Scientist: The target is the PsbP protein from Flavobacteriaceae: MKTRILTLALSFAMTFAFAQEMKTFTKDNYTIDYDTTWEISEQKIQPAVQFMILSDESTQAKDKFRENINLSAESLQGQELNAADYAKISLDQISVQIPGAKIITNESKKLNGIDCQEIIWSADFGNNMILKFKQVIFVRGGTGYALTFSSTTTEFDTYKESANKMLSSFKFVN
The starting minibinder is: MVIGKVLKLLKKVRKNPNAHFVVYLLFPIVEGMIEAADDDEEEELKEIAEELEELREEFEEKEKQ

Computed backbone of the complex, before any changes:
């Protein structure tokens, strides 16, 4: 008689989800939202890397790699390339330079109104460190951009939903 | 061992004038390793990051031609 009420209460106990608290990073003419449990850095890396968002250290797996989101930018040196052209050049370089690189997906998409190429690929960097990347590649103003989520393949799905939310938030503000 | 493979990749990239995109990809890879490294590994990985920056500068000088 009372067992039905207890069962209903137990079934609702597991519906709590963590609210993901987000913060906006602004640089130049763009923004990206990031999970506040991740660490953002913009200046202690190489000049071509615009920012890096590092996974929460408290969730770090024992795989000797800290998952991250980064943005790289390079001048196209006056070449008239669209996102697909730049992505093809980039993918050809990956395939030539990184033995055993595996292209998992390669798709044309829009990122908040920006034409982009989304590429998922993986490669073995030795010692069972197989890295997996989701790259969103786009062009604006003679600059080629790569917005990349980098992870070990074993942790890719662990961070995938958080990373996708952050990647999809990128936009130019003019 | 992972460090050795990154070093081998750097040597290969240095020989190829069209490999500049791979240089930009290596920065976040090396940084992801640094942020997970112990003190001994960290020092070696930071030296690799410096070598990456030298390669980037070399590629950028070539692109100005």
Where do they meet?

Colleague: The binder's second helix lies across the target's strands, reaching target Tyr86, Trp121, Phe125 and Phe133 and the loop from Lys64 to Arg66. Its first helix meets target Gln97 and Phe125, and its third touches several loops. All structures and outcomes here are computed, with no experiment behind them.

Scientist: How does the first trial, E31Q+E63Y, compare with the start?

Colleague: It probably outperforms it, becoming the incumbent, the design that further mutations build on. Binder Gln31 keeps target Met52 and adds Ile45, while Tyr63 rests on target Gln77 as the glutamate does. A neutral amide may suit those hydrophobic neighbours, but neither mutation is isolated.

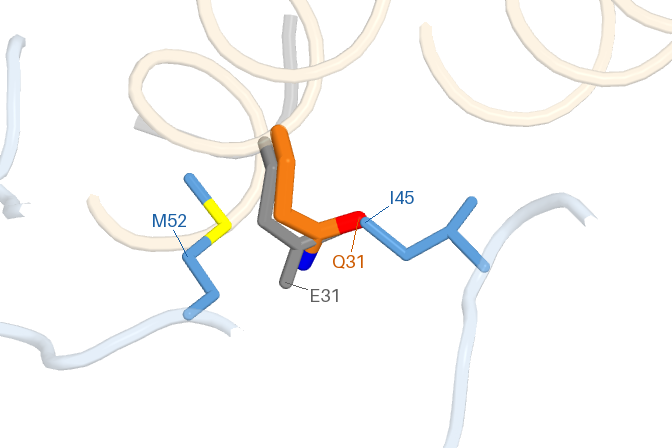
E31Q beside target Ile45 and Met52, with the old side chain gray, the new orange and target residues blue. Here and below, any dashes link polar atoms that lie close in one sampled model; a bond that most other predictions lack is treated as absent in the text.

Scientist: Is A36V good or bad news for binding?

Colleague: Good news, by prediction, and it is kept. Binder Val36, in the second helix, retains target Lys64 and Phe65 and also reaches Gln60, probably filling space that alanine leaves empty.

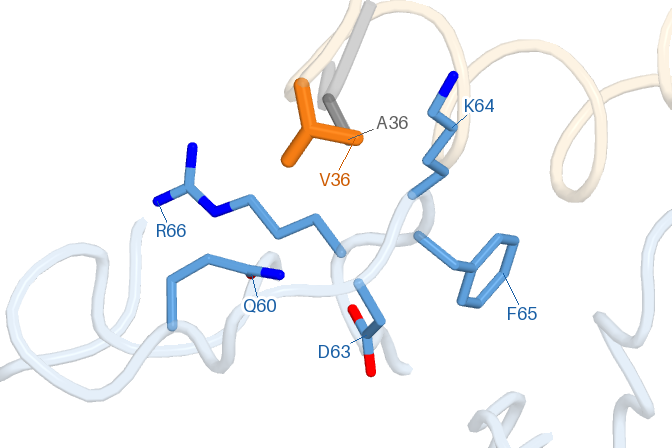
A36V with target Gln60, Lys64 and Phe65.

Scientist: Does Y24D+G32D+E35Y promote or disrupt association?

Colleague: It is predicted to disrupt it. Binder Asp24 trades aromatic packing for a hydrogen bond to target Gln46, and brings a like charge near Glu74. Binder Tyr35 gives up salt bridges to target Lys44 and Arg66. These costs may outweigh new hydrogen bonds, including one from binder Asp32 to target Asn68.

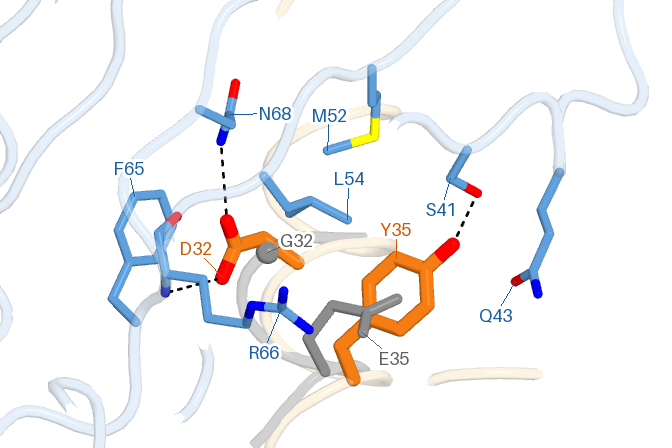
G32D+E35Y with target Ser41, Leu54, Arg66 and Asn68.

Scientist: Is binding lower or higher after K12M?

Colleague: Essentially the same in the model, so the incumbent stays. In the first helix, methionine loses lysine's hydrogen bonds to the backbone of target Val96 and Gln97 but still lies against Gln97. Those bonds appear dispensable.

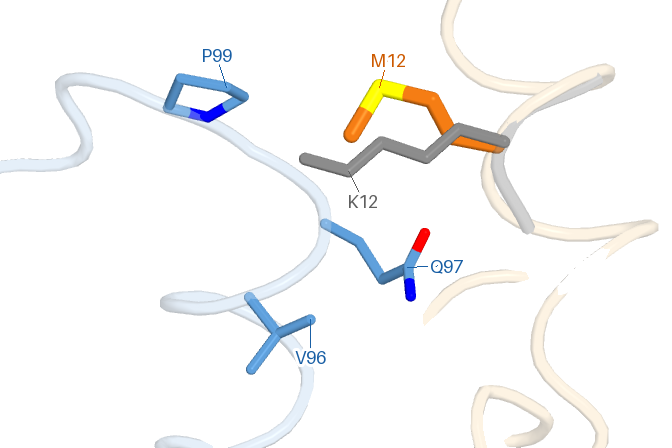
K12M with target Val96, Gln97 and Pro99.

Scientist: How would you categorise the effect of L25Y+I29L+E41W on affinity?

Colleague: Strongly affinity-reducing, by prediction. In the incumbent, Leu25 meets target Trp121, Ile29 nestles among target Phe125, Leu131 and Phe133, and Glu41 pairs with target Lys64. The mutant cannot be placed reliably, so its contacts offer no explanation; disturbed hydrophobic fit and a lost charge pair are both plausible.

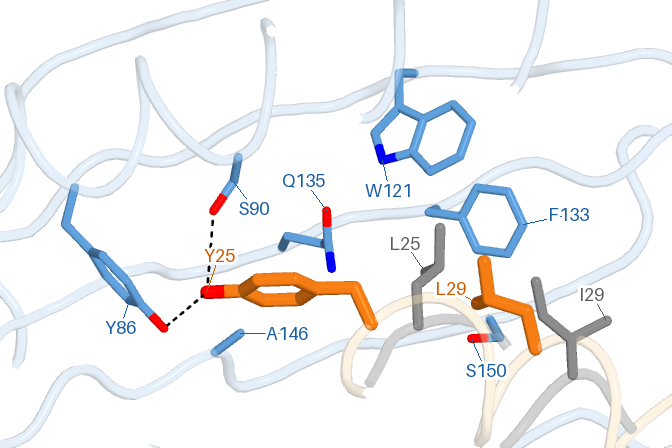
L25Y+I29L with target Tyr86, Trp121 and Phe133.

Scientist: Evaluate Y24M+E35F against the incumbent.

Colleague: It probably underperforms by a wide margin. Binder Met24 keeps target Ala48 but leaves Ser72 and Glu74. Binder Phe35 still touches target Leu54 and Arg66, yet cannot form glutamate's salt bridges. This trial alone cannot separate the two losses.

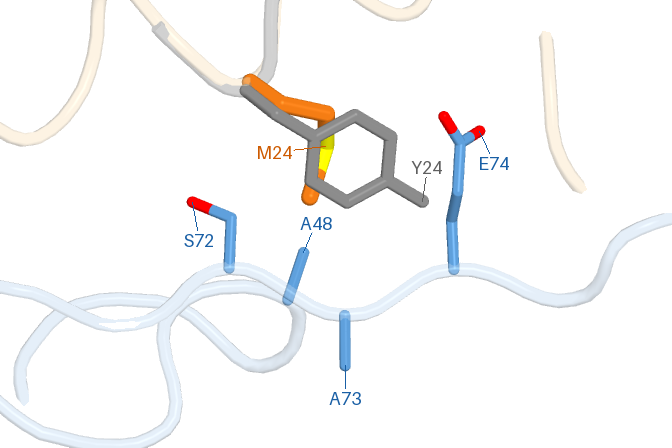
Y24M with target Ala48, Ser72 and Glu74.

Scientist: Is F21H+Y24H+E35L good or bad news?

Colleague: Very bad news for predicted binding. The histidines hydrogen-bond to target Glu74 and Ser72 respectively, but binder position 21 loses target Ile94 and Ala146, and Leu35 again removes the salt bridges. The new polar contacts seem poor compensation.

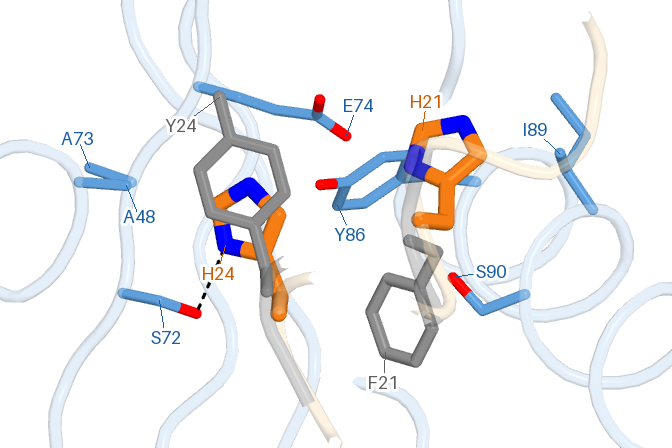
F21H+Y24H with target Ser72, Glu74 and Tyr86.

Scientist: What does P28N do to association?

Colleague: It is expected to disrupt it. Binder Pro28 rests on target Asn70. Asparagine hydrogen-bonds there instead, but binder Gln31 and Glu35 lose target Lys44, and binder Phe27 moves from target Ala48 to Ile45. Proline may shape the second helix in a way that positions those neighbours.

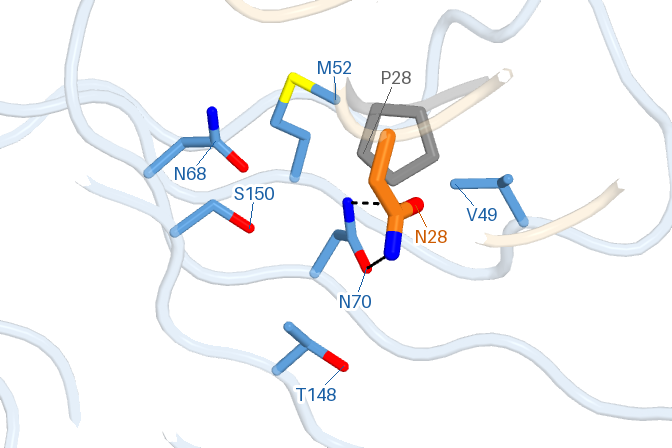
P28N with target Val49, Asn68 and Asn70.

Scientist: Is binding lower or higher after K5I+V13M+E53F?

Colleague: Much lower, as modelled. In the first helix, Ile5 keeps target Phe125 but loses Gly126, and binder Met13 only grazes target Gln97. In the third, Phe53 exchanges target Pro47 for Ile45. Added hydrophobicity is apparently not enough, though no single culprit emerges.

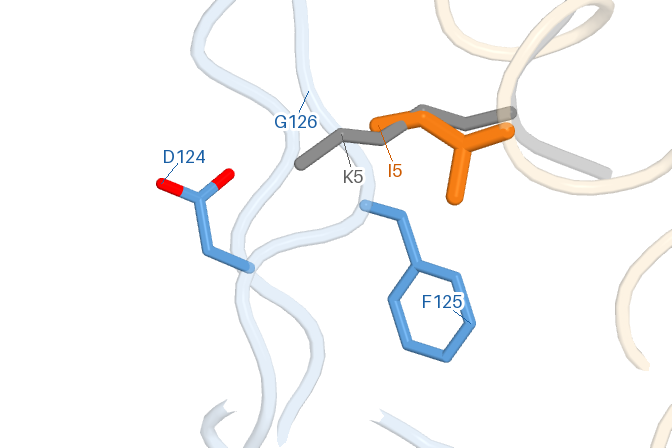
K5I with target Asp124, Phe125 and Gly126.

Scientist: Categorise F21H+P28S: enhancing, reducing or neutral?

Colleague: Affinity-reducing, by prediction. Binder His21 hydrogen-bonds to target Glu74 and Ser90 but again loses Ile94 and Ala146. Binder Ser28 bonds to target Asn70, while binder Gln31 loses target Lys44, as it does with P28N. Either mutation could be responsible.

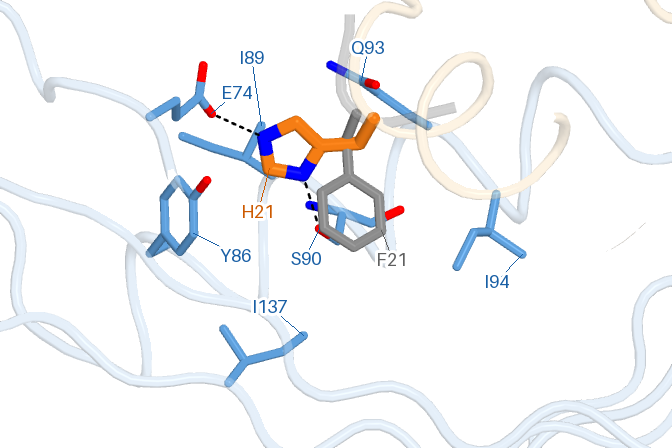
F21H with target Glu74, Tyr86, Ser90 and Ile94.

Scientist: How does K5H+V22W+E53N compare with the incumbent?

Colleague: It probably falls far short. Binder His5 and Trp22 keep their predecessors' partners, and Asn53 swaps target Pro47 for a bond to the Ile45 backbone. However, the first helix loses contacts along target Val96 to Ile98. Bulky tryptophan beside target Gln97 might push it away, though that is an inference.

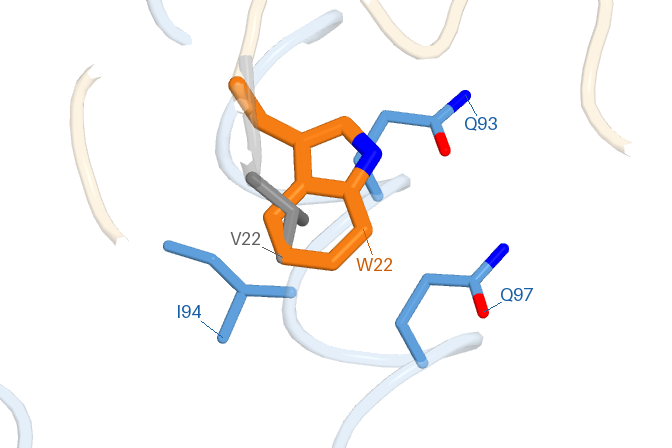
V22W with target Gln93, Ile94 and Gln97.

Scientist: Is V2P+K12R+H20L good or bad news?

Colleague: Good news for predicted binding, and all three are carried forward. Binder Leu20 lies against target Glu74, replacing histidine's side-chain hydrogen bonds, and neighbouring Phe21 gains target Gln135. Near the binder's N-terminus, Pro2 keeps target Met129 but loses Gly126, while binder Arg12 retains a bond to the backbone of target Gln97. The contacts don't clearly explain the gain.

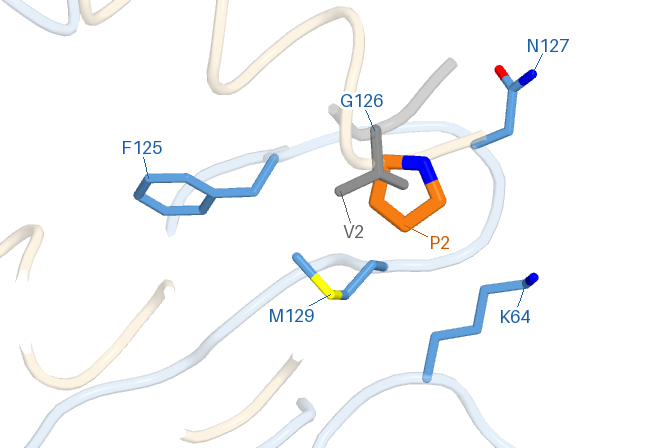
V2P with target Gly126, Asn127 and Met129.

Scientist: Does V36I promote or disrupt association?

Colleague: Neither, in the model, so valine stays. Isoleucine keeps target Gln60, Lys64 and Phe65 and adds Arg66. Valine seems already to supply the useful packing against this loop.

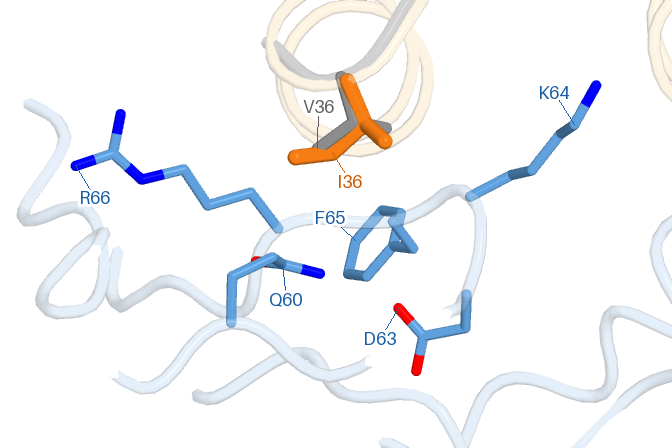
V36I with target Gln60, Lys64, Phe65 and Arg66.

Scientist: Is binding lower or higher after Y63K?

Colleague: Higher, by prediction, making a new incumbent. Like tyrosine, binder Lys63 touches target Gln77, but it also forms a salt bridge with Glu74 and a hydrogen bond to the Ser75 backbone. A flexible, positive side chain plausibly complements this acidic spot.

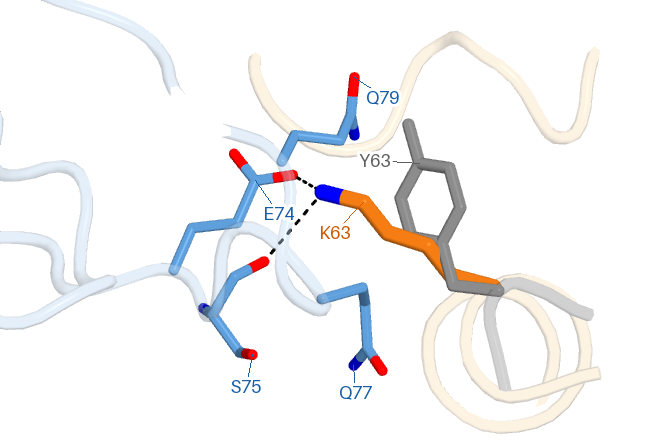
Y63K with target Glu74, Ser75 and Gln77.

Scientist: How would you categorise Y24M alone?

Colleague: Affinity-neutral, as computed, so tyrosine stays. Methionine keeps target Ala48 and Ser72 while losing Glu74, so the ring seems optional. That points toward E35F as the main cost in Y24M+E35F, although the surrounding binder now differs.

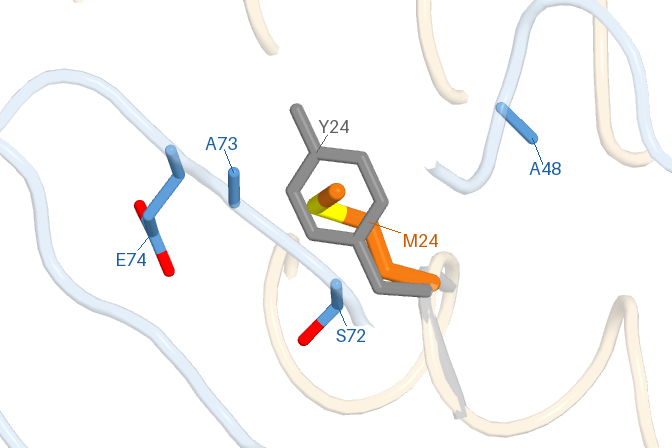
Y24M with target Ala48, Ser72, Ala73 and Glu74.

Scientist: Evaluate V22T+E41Y against the incumbent.

Colleague: It probably underperforms heavily. Binder Thr22 hydrogen-bonds to target Gln93 but loses valine's contact with Ile94. Binder Tyr41 forfeits the salt bridge to target Lys64 and scarcely reaches Asn127. Lost hydrophobic packing, lost charge pairing or both may account for it.

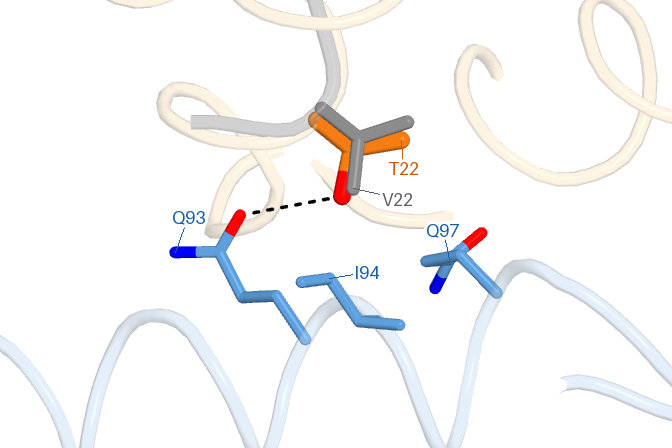
V22T with target Gln93, Ile94 and Gln97.

Scientist: Is K64Q, in the binder, good or bad news?

Colleague: Neither, by prediction, and it is not kept. At this end of the third helix, both lysine and glutamine only brush target Gln77, so there is probably little to gain or lose.

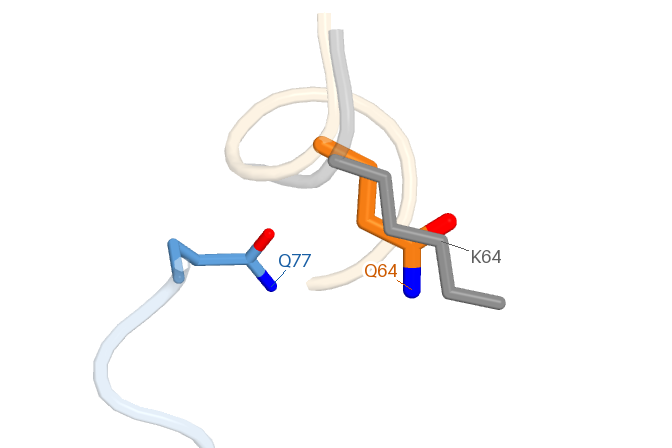
K64Q with target Gln77.

Scientist: Which design is best overall?

Colleague: The incumbent after Y63K, whose interface is confidently predicted and far better than the starting one. Relative to the start, it carries V2P+K12R+H20L+E31Q+A36V+E63K: MPIGKVLKLLKRVRKNPNALFVVYLLFPIVQGMIEVADDDEEEELKEIAEELEELREEFEEKKKQ

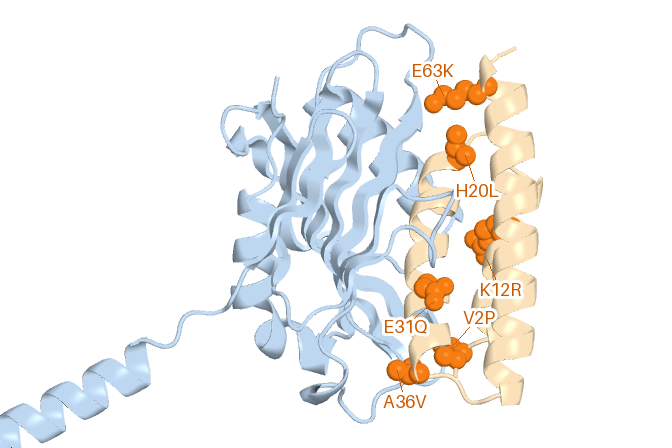
The final complex, with the target pale blue, the binder pale orange and side chains that differ from the start as orange spheres.

Scientist: What does this target want from a binder?

Colleague: The predictions favor a largely hydrophobic face on the second helix: Phe21 against target Tyr86 and Ile94, compact Val22 beside target Ile94 and Gln97, and Leu25 and Ile29 on the target's aromatic strand residues. They favor proline at binder position 28 and valine or isoleucine at 36, while 24 accepts tyrosine or methionine.

Around that face they favor complementary charges: binder Glu35 with target Lys44 and Arg66, binder Glu41 with target Lys64, and binder Lys63 with target Glu74. Only A36V and Y63K show predicted gains in isolation; binder Pro2, Arg12, Leu20 and Gln31 arrive in combinations.

The predictions disfavor replacing binder Pro28 with a small polar residue. With less certainty, because the evidence comes from combined mutations, they also disfavor removing those salt bridges, placing an acid near target Glu74, making binder positions 21 or 22 polar, and putting large aromatics at 22 or 25. In these models, a new hydrogen bond seldom repays lost packing or a lost charge pair.